# Side-chain changes in a minibinder against HypA

The starting design is a 79-residue minibinder that lays two helices against the bacterial nickel metallochaperone HypA. All structures here are computed predictions, and every outcome is calculated from the modelled interface rather than measured.

Target sequence: MHERGLIAGVIAEVVERAGGGRVGRVVVTVGPEVDPLVVKTAWLSEVTGTTAETAELVVQETLDTMRCFTCGIEYEGGKLDPCPDCGRDGLVIRAAPEVALKSWDPA

Starting design: DRAEERRYEEYFERILEALARQFEELRRGRGSFSRERLEEYMEEFEEVLEEFLRRYPDSARARELMRRFLRLYRRFRAA

Structure prediction before any mutation:
């Protein structure tokens, strides 16, 4: 349900940006905690009846930028991924958005 | 998933404890991080934990972690 609200927001943004035109392709990013299949399912539910109804959805996975609390290296990953150098916890220093519009193309 | 939710809650608790330790070390003049860097980490921690609570609004453990964090942050801001 949480992902459904997020994708509805993306659809609203794309529809507004398209200015009444039909949308042919939408690329969204998902953060490391979000299952792409859940986003795709929510998309199908929320897109019906909008100018993006027939658009191709592309879901790309993104990662947080982490910094190891012990050795200080930066790495890409999620909160549960240990530091690749020392195996200890990293802190998120830049969170990937859970779901975000990356790009879109008109039909 | 309850198991995945628990793993994140445990992660947040570990980070909160590390932030608390770094604040105490900073107060003693021994900290590994500058005050500015520690503040950045605390602010990012709050944002990330808020996002987790939006995803798992019924997590009592995450709510307690947020209360503990806000007490720590208030002490940090006052110091």

The binder's first helix runs along target loops bearing Glu33, Lys79, Leu80, Asp89 and Phe69. Its second helix crosses the target strand from Leu91 to Ile93 and reaches target Glu3 and Glu98. Each trial changes the reference, the best binder so far, and is compared with it.

## Trial 1: arginine 55 to histidine

Binder Arg55, on the second helix, forms salt bridges with target Glu3 and Glu98 and a hydrogen bond to the Glu33 backbone. Computationally, the binder carrying histidine binds less favorably than the reference. His55 only grazes target His2, Glu3 and Glu98, probably because it is too short and too seldom charged to engage this acidic patch.

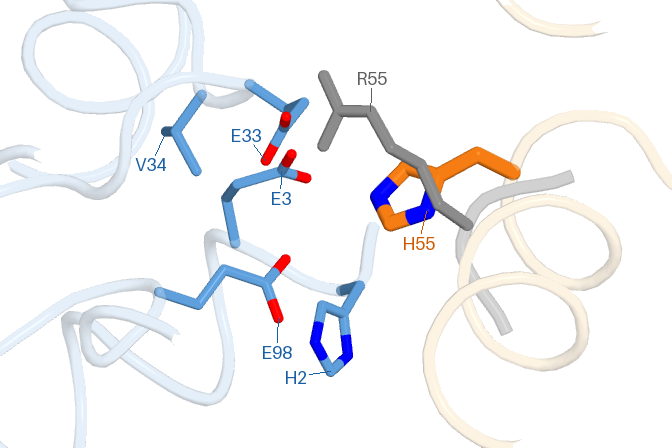
Arginine 55 (gray) to histidine (orange), with target His2, Glu3, Glu33 and Glu98 in blue. Only one of the repeated predictions is pictured each time, with dashes for its possible hydrogen bonds; the discussion ignores those that don't recur across predictions.

## Trial 2: arginine 14 to lysine

Binder Arg14, on the first helix, forms a salt bridge with target Asp89. With lysine, the binder is predicted to hold the target less firmly. The bridge survives and binder Ile15 gains target Phe69, but binder Phe12 and Gln22 lose their contacts. Charge alone seems insufficient, and arginine's shape may help seat the helix.

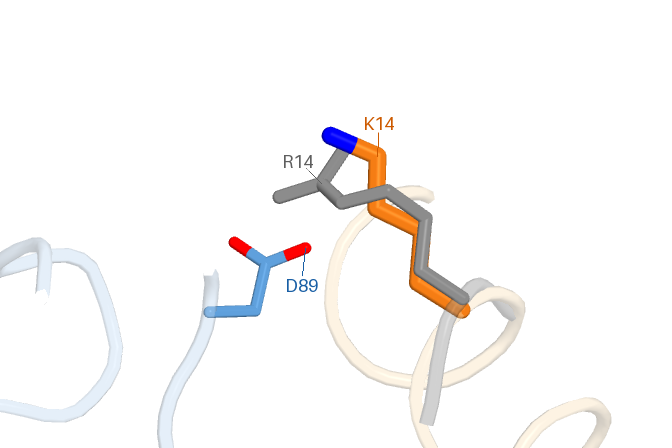
Arginine 14 to lysine, beside target Asp89.

## Trial 3: glutamate 44 to aspartate

Binder Glu44, on the second helix, rests against target Val92 and Ile93. The predicted effect of aspartate is unfavorable. Asp44 scarcely reaches either residue, and binder Phe12 loses target Lys79. In this setting, the shorter side chain likely costs packing.

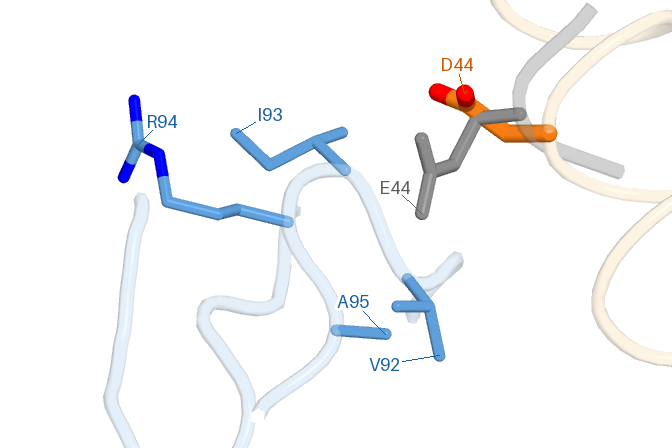
Glutamate 44 to aspartate, near target Val92 and Ile93.

## Trial 4: arginine 14 to phenylalanine and glutamate 51 to glutamine

Binder Arg14 pairs with target Asp89, while Glu51, on the second helix, lies against the like-charged target Glu98. For these changes, predicted binding is far lower. No reliable pose emerges. Losing the salt bridge is a plausible cause, but the two effects cannot be separated.

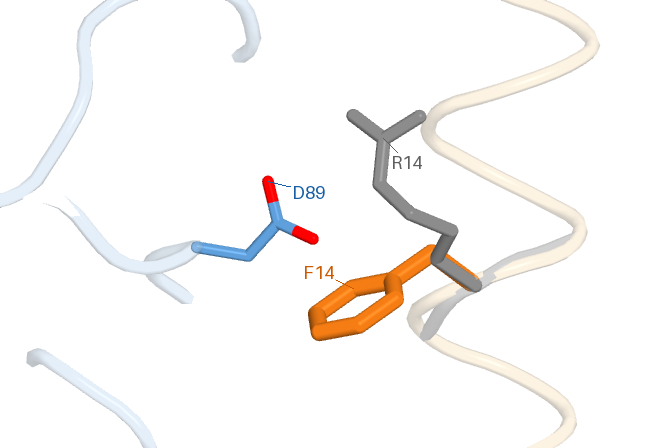
Arginine 14 to phenylalanine near target Asp89, with the variant overlaid on the earlier pose.

## Trial 5: arginine 14 to histidine and alanine 18 to methionine

Binder Arg14 bridges to target Asp89, and Ala18, one helical turn along, touches target Phe69. Computationally, the binder carrying both changes binds far less favorably. His14 hydrogen bonds to Asp89 and Met18 still meets Phe69, but binder Phe12, Leu19 and Val48 each lose a contact. The missing charge, the added bulk or both may unsettle the fit.

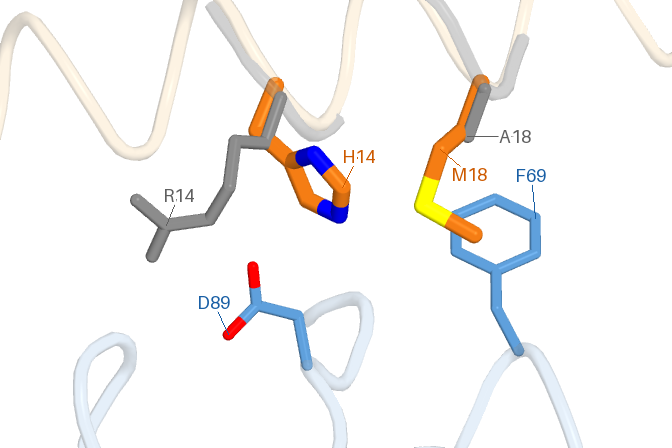
Arginine 14 to histidine and alanine 18 to methionine, with target Phe69 and Asp89.

## Trial 6: tyrosine 41 to leucine

Binder Tyr41, on the second helix, hydrogen bonds to target Arg67 and lies against Phe69 and Leu91. With leucine, the modelled binder holds the target far less firmly. Its placement is uncertain, but leucine presumably cannot replace the broad ring and its hydroxyl.

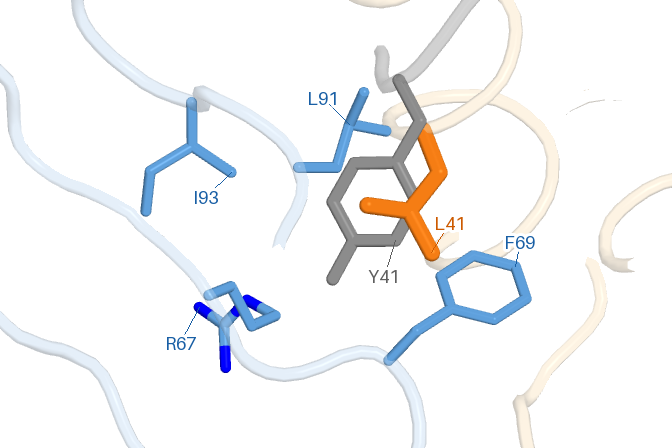
Tyrosine 41 to leucine, among target Arg67, Phe69 and Leu91.

## Trial 7: valine 48 to threonine

Binder Val48, on the second helix, contacts target Lys79 and Val92. The predicted effect of threonine is favorable, and this design becomes the reference. Thr48 keeps only the Lys79 contact, and binder Glu44 also loosens from Val92. A similarly sized but polar residue may suit the lysine's surroundings, though the contacts do not explain the gain.

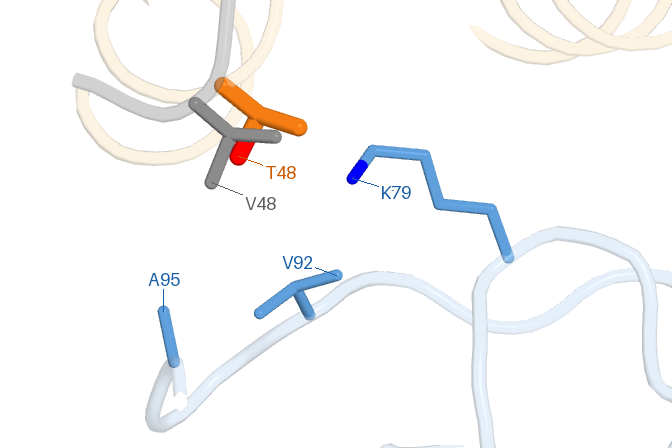
Valine 48 to threonine, near target Lys79 and Val92.

## Trial 8: tyrosine 41 to leucine and arginine 55 to glutamate

Binder Tyr41 now rests on target Arg67, Phe69 and Leu91, while binder Arg55 engages target Glu3, Glu98 and the Glu33 backbone. For this pair of changes, computed binding is much lower. Leu41 retains Phe69 and Leu91 but loses Arg67. Glu55 hydrogen bonds to target His2 but faces Glu98 with a like charge. Both lost packing and repulsion could contribute.

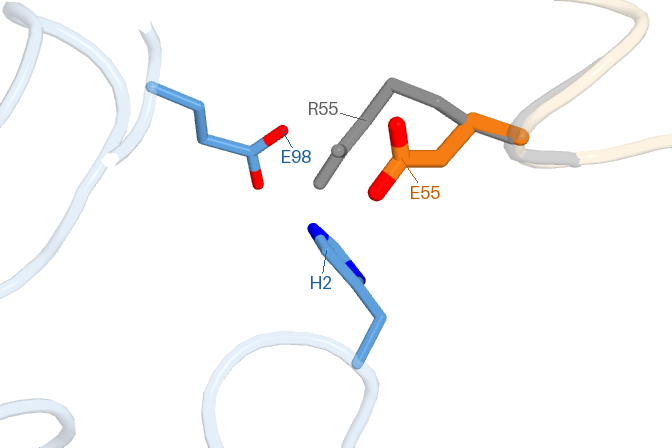
Arginine 55 to glutamate near target His2 and Glu98, with the old binder overlaid on the new pose.

## Trial 9: tyrosine 11 to arginine

Binder Tyr11, on the first helix, lies against target Lys79 and Asp89 and hydrogen bonds to the Gly90 backbone. Computationally, the binder carrying arginine binds far less favorably. The model finds no dependable arrangement. A flexible cation may be a poor substitute for a ring beside Lys79.

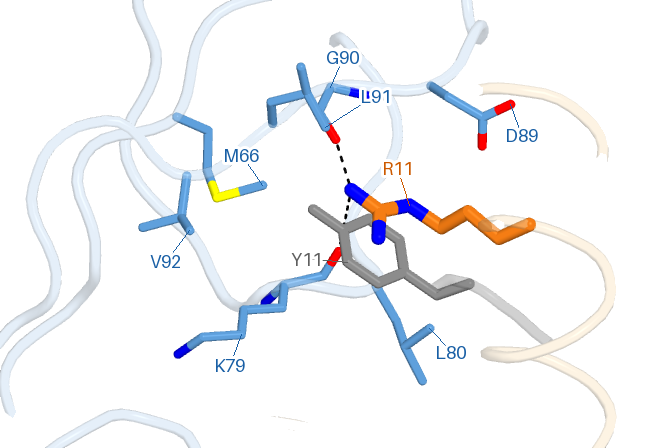
Tyrosine 11 to arginine, among target Lys79, Asp89 and Gly90.

## Trial 10: glutamate 4 to leucine and glutamate 44 to aspartate

Binder Glu4, early in the first helix, has no steady target contact, and binder Glu44 now only brushes target Val92 and Ile93. With both changes, the binder is predicted to hold the target more firmly, and it becomes the reference. Leu4 grazes target Leu80, Asp44 meets target Leu91, and binder Thr48 gains Val92. Neither change can take sole credit. Aspartate may cost less than in trial 3 because the glutamate's packing has already faded.

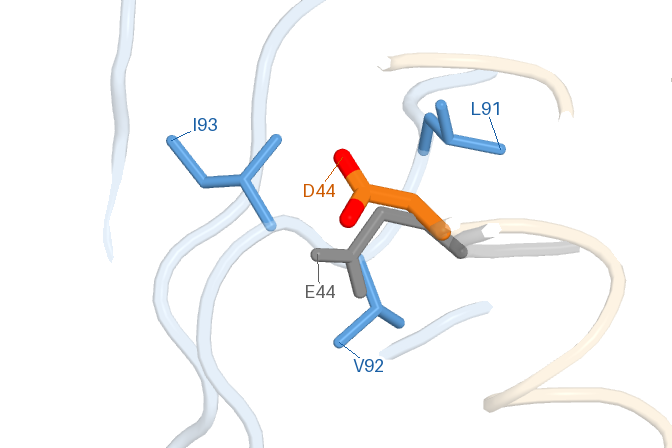
Glutamate 44 to aspartate, beside target Leu91, Val92 and Ile93.

## Trial 11: arginine 55 to glutamate

In this reference, binder Arg55 forms salt bridges with target Glu33 and Glu98. The computed effect of glutamate is unfavorable. Glu55 sits near both carboxylates, so repulsion probably replaces attraction.

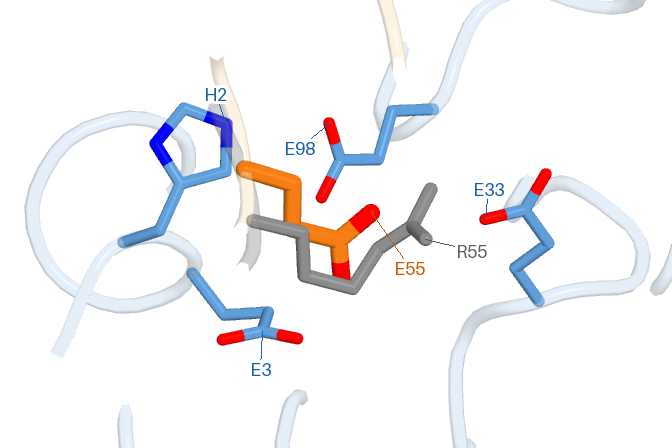
Arginine 55 to glutamate, with target His2, Glu3, Glu33 and Glu98.

## Trial 12: leucine 4 to isoleucine

Binder Leu4 makes glancing contact with target Leu80. For isoleucine, predicted binding is about steady, and the reference stands. Ile4 touches Leu80 just as lightly, so branching seems to matter little here.

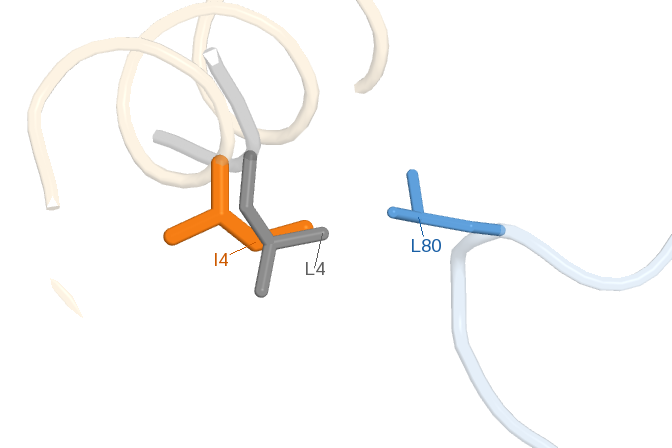
Leucine 4 to isoleucine, near target Leu80.

## Trial 13: tyrosine 11 to methionine

Binder Tyr11 contacts target Lys79, Asp89 and the Gly90 backbone. Computationally, the binder carrying methionine binds much less favorably. It cannot be placed reliably, which suggests that hydrophobic bulk alone does not replace tyrosine.

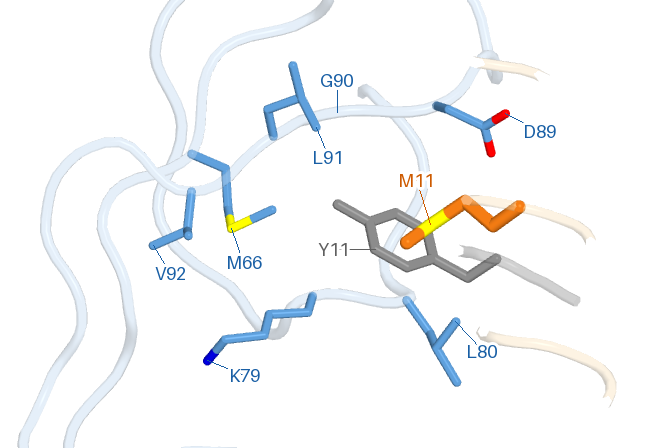
Tyrosine 11 to methionine, among target Lys79, Asp89 and Gly90.

## Trial 14: arginine 14 to tyrosine and leucine 19 to tyrosine

On the first helix, Arg14 pairs with target Asp89 and Leu19 leans on target Phe69. With two tyrosines, the binder is expected to hold the target far less firmly. No trustworthy pose results, leaving lost charge and crowding near Phe69 as possible causes.

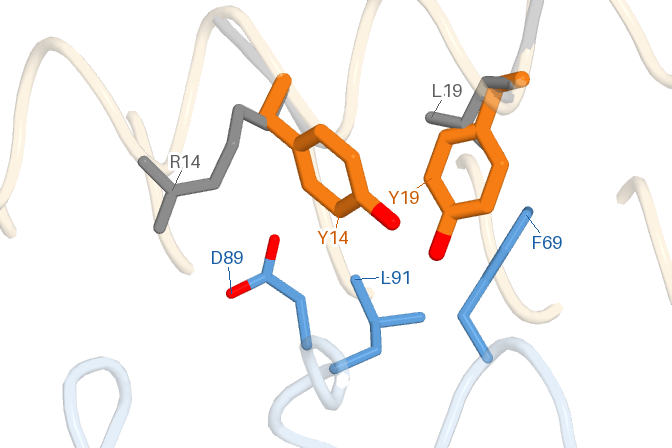
Arginine 14 and leucine 19 to tyrosine near target Phe69 and Asp89, with the variant overlaid on the earlier pose.

## Trial 15: tyrosine 11 to asparagine and phenylalanine 45 to tyrosine

Binder Tyr11 reaches the target's Gly90 backbone, while Phe45, on the second helix, rests on target Leu91. The predicted effect of the pair is strongly unfavorable. The pose is unresolved. Given trials 9 and 13, losing Tyr11 could suffice, so little can be concluded about Tyr45.

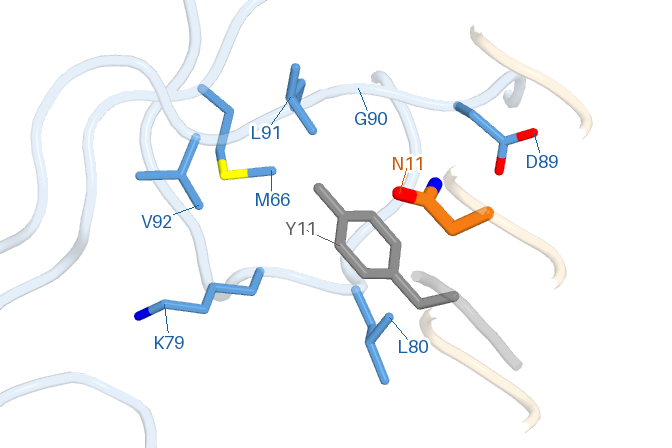
Tyrosine 11 to asparagine, among target Lys79, Asp89 and Gly90.

## Trial 16: leucine 4 to proline

Binder Leu4 lies just within reach of target Leu80. For proline, computed binding is roughly unchanged, and leucine stays. Pro4 has no steady contact, while binder Arg55 gains target His2. Proline is probably tolerated because it falls so near the start of the helix.

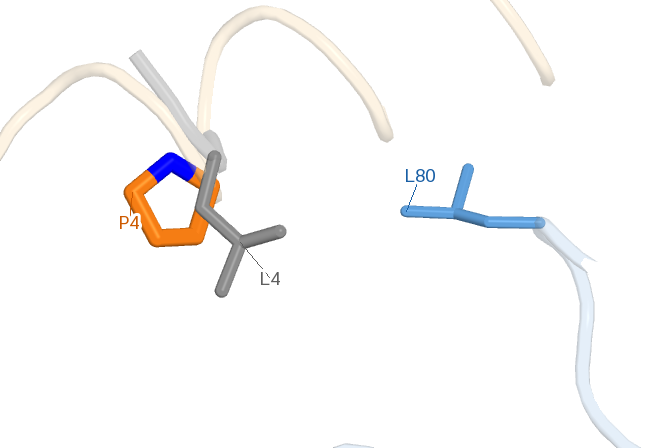
Leucine 4 to proline, near target Leu80.

## Trial 17: tyrosine 8 to glutamine

Binder Tyr8, on the first helix, sits against target Glu33, Lys79 and Leu80. Computationally, the binder carrying glutamine binds more favorably, and it becomes the reference. Gln8 keeps these neighbors and adds a hydrogen bond to Lys79, a likely source of the gain. Elsewhere, binder Leu4 meets target Glu33, binder Arg55 settles against target His2 and Glu98, and binder Thr48 leaves Lys79.

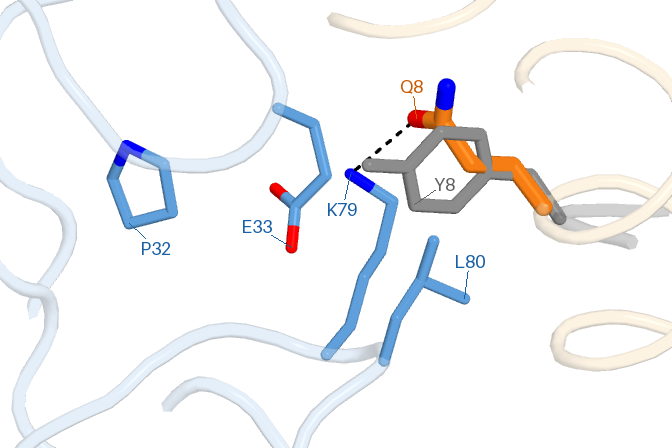
Tyrosine 8 to glutamine, with target Glu33, Lys79 and Leu80.

## Trial 18: tyrosine 11 to alanine

Binder Tyr11 still spans target Lys79, Asp89 and Gly90. With alanine, the modelled binder holds the target far less firmly. No convincing pose is found, presumably because a methyl group neither fills the site nor offers a hydrogen bond.

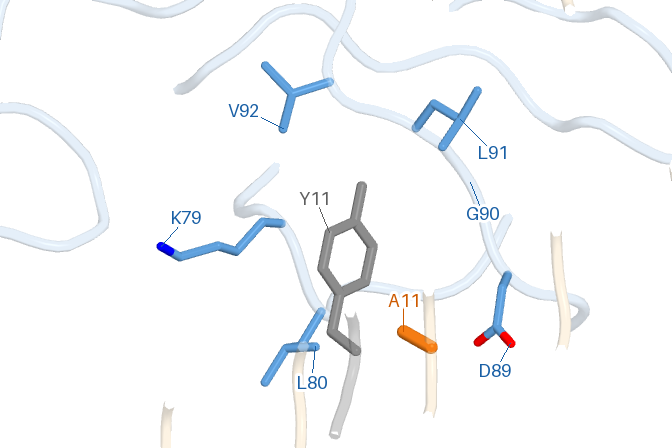
Tyrosine 11 to alanine, among target Lys79, Asp89 and Gly90.

## Trial 19: tyrosine 11 to lysine and aspartate 44 to glutamate

Binder Tyr11 contacts target Lys79, Asp89 and Gly90, whereas binder Asp44 now only skims target Val92 and Ile93. The computed effect of the two changes is strongly unfavorable. The pose shifts, with Lys11 hydrogen bonding to the Lys79 and Gly90 backbones and Glu44 forming a salt bridge with target Arg67. Binder Leu4 and Gln8 lose target Glu33, and binder Arg7 loses target Leu80. The new bonds apparently cannot offset the lost ring and altered seating, though neither change is isolated.

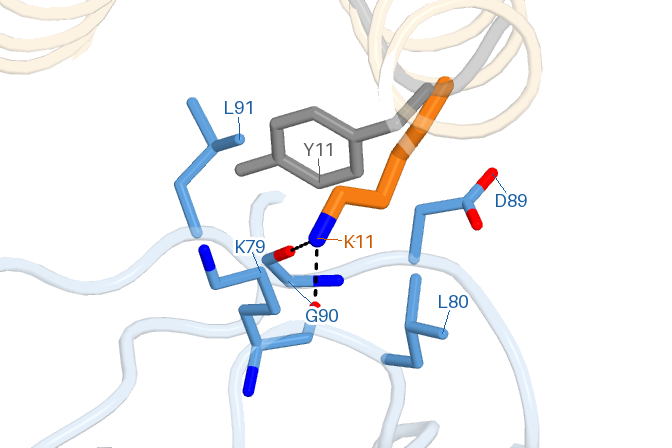
Tyrosine 11 to lysine near target Lys79, Asp89 and Gly90, with the old binder overlaid on the new pose.

## The resulting design and what HypA favors

The best design is that of trial 17, predicted to bind far better than the start and with a confidently modelled interface. It carries glutamate 4 to leucine, tyrosine 8 to glutamine, glutamate 44 to aspartate and valine 48 to threonine.

Final design: DRALERRQEEYFERILEALARQFEELRRGRGSFSRERLEEYMEDFEETLEEFLRRYPDSARARELMRRFLRLYRRFRAA

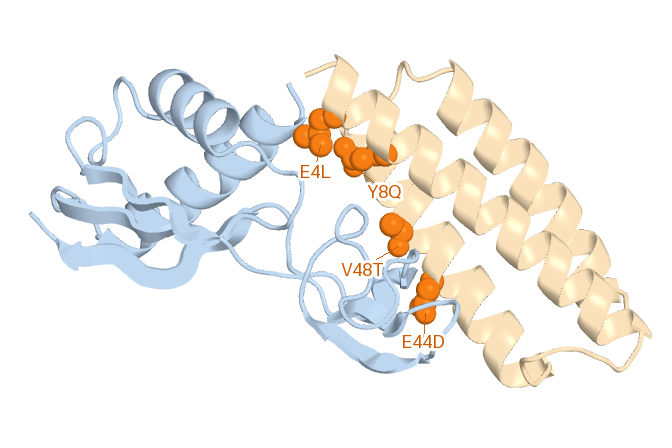
The final complex, with the target pale blue, the binder pale orange and the changed side chains as orange spheres.

The predictions favor a binder built around two tyrosines and two arginines. Tyr11 reaches the target's Gly90 backbone, and every variant lacking it fares far worse. Tyr41 covers target Arg67, Phe69 and Leu91. Arg14 pairs with target Asp89, where even lysine falls short, and Arg55 supplies a long cation to the acidic patch around target Glu98.

Around this core, the predictions favor neutral polar residues near target Lys79, namely glutamine at binder position 8 and threonine at 48. Position 4 accepts leucine, isoleucine or proline, and the preferred acid at 44 appears to depend on context. The predictions argue against replacing either tyrosine or removing either arginine's charge. Extra bulk at binder positions 18 and 19, facing target Phe69, is also suspect, although it is tested only alongside the loss of Arg14.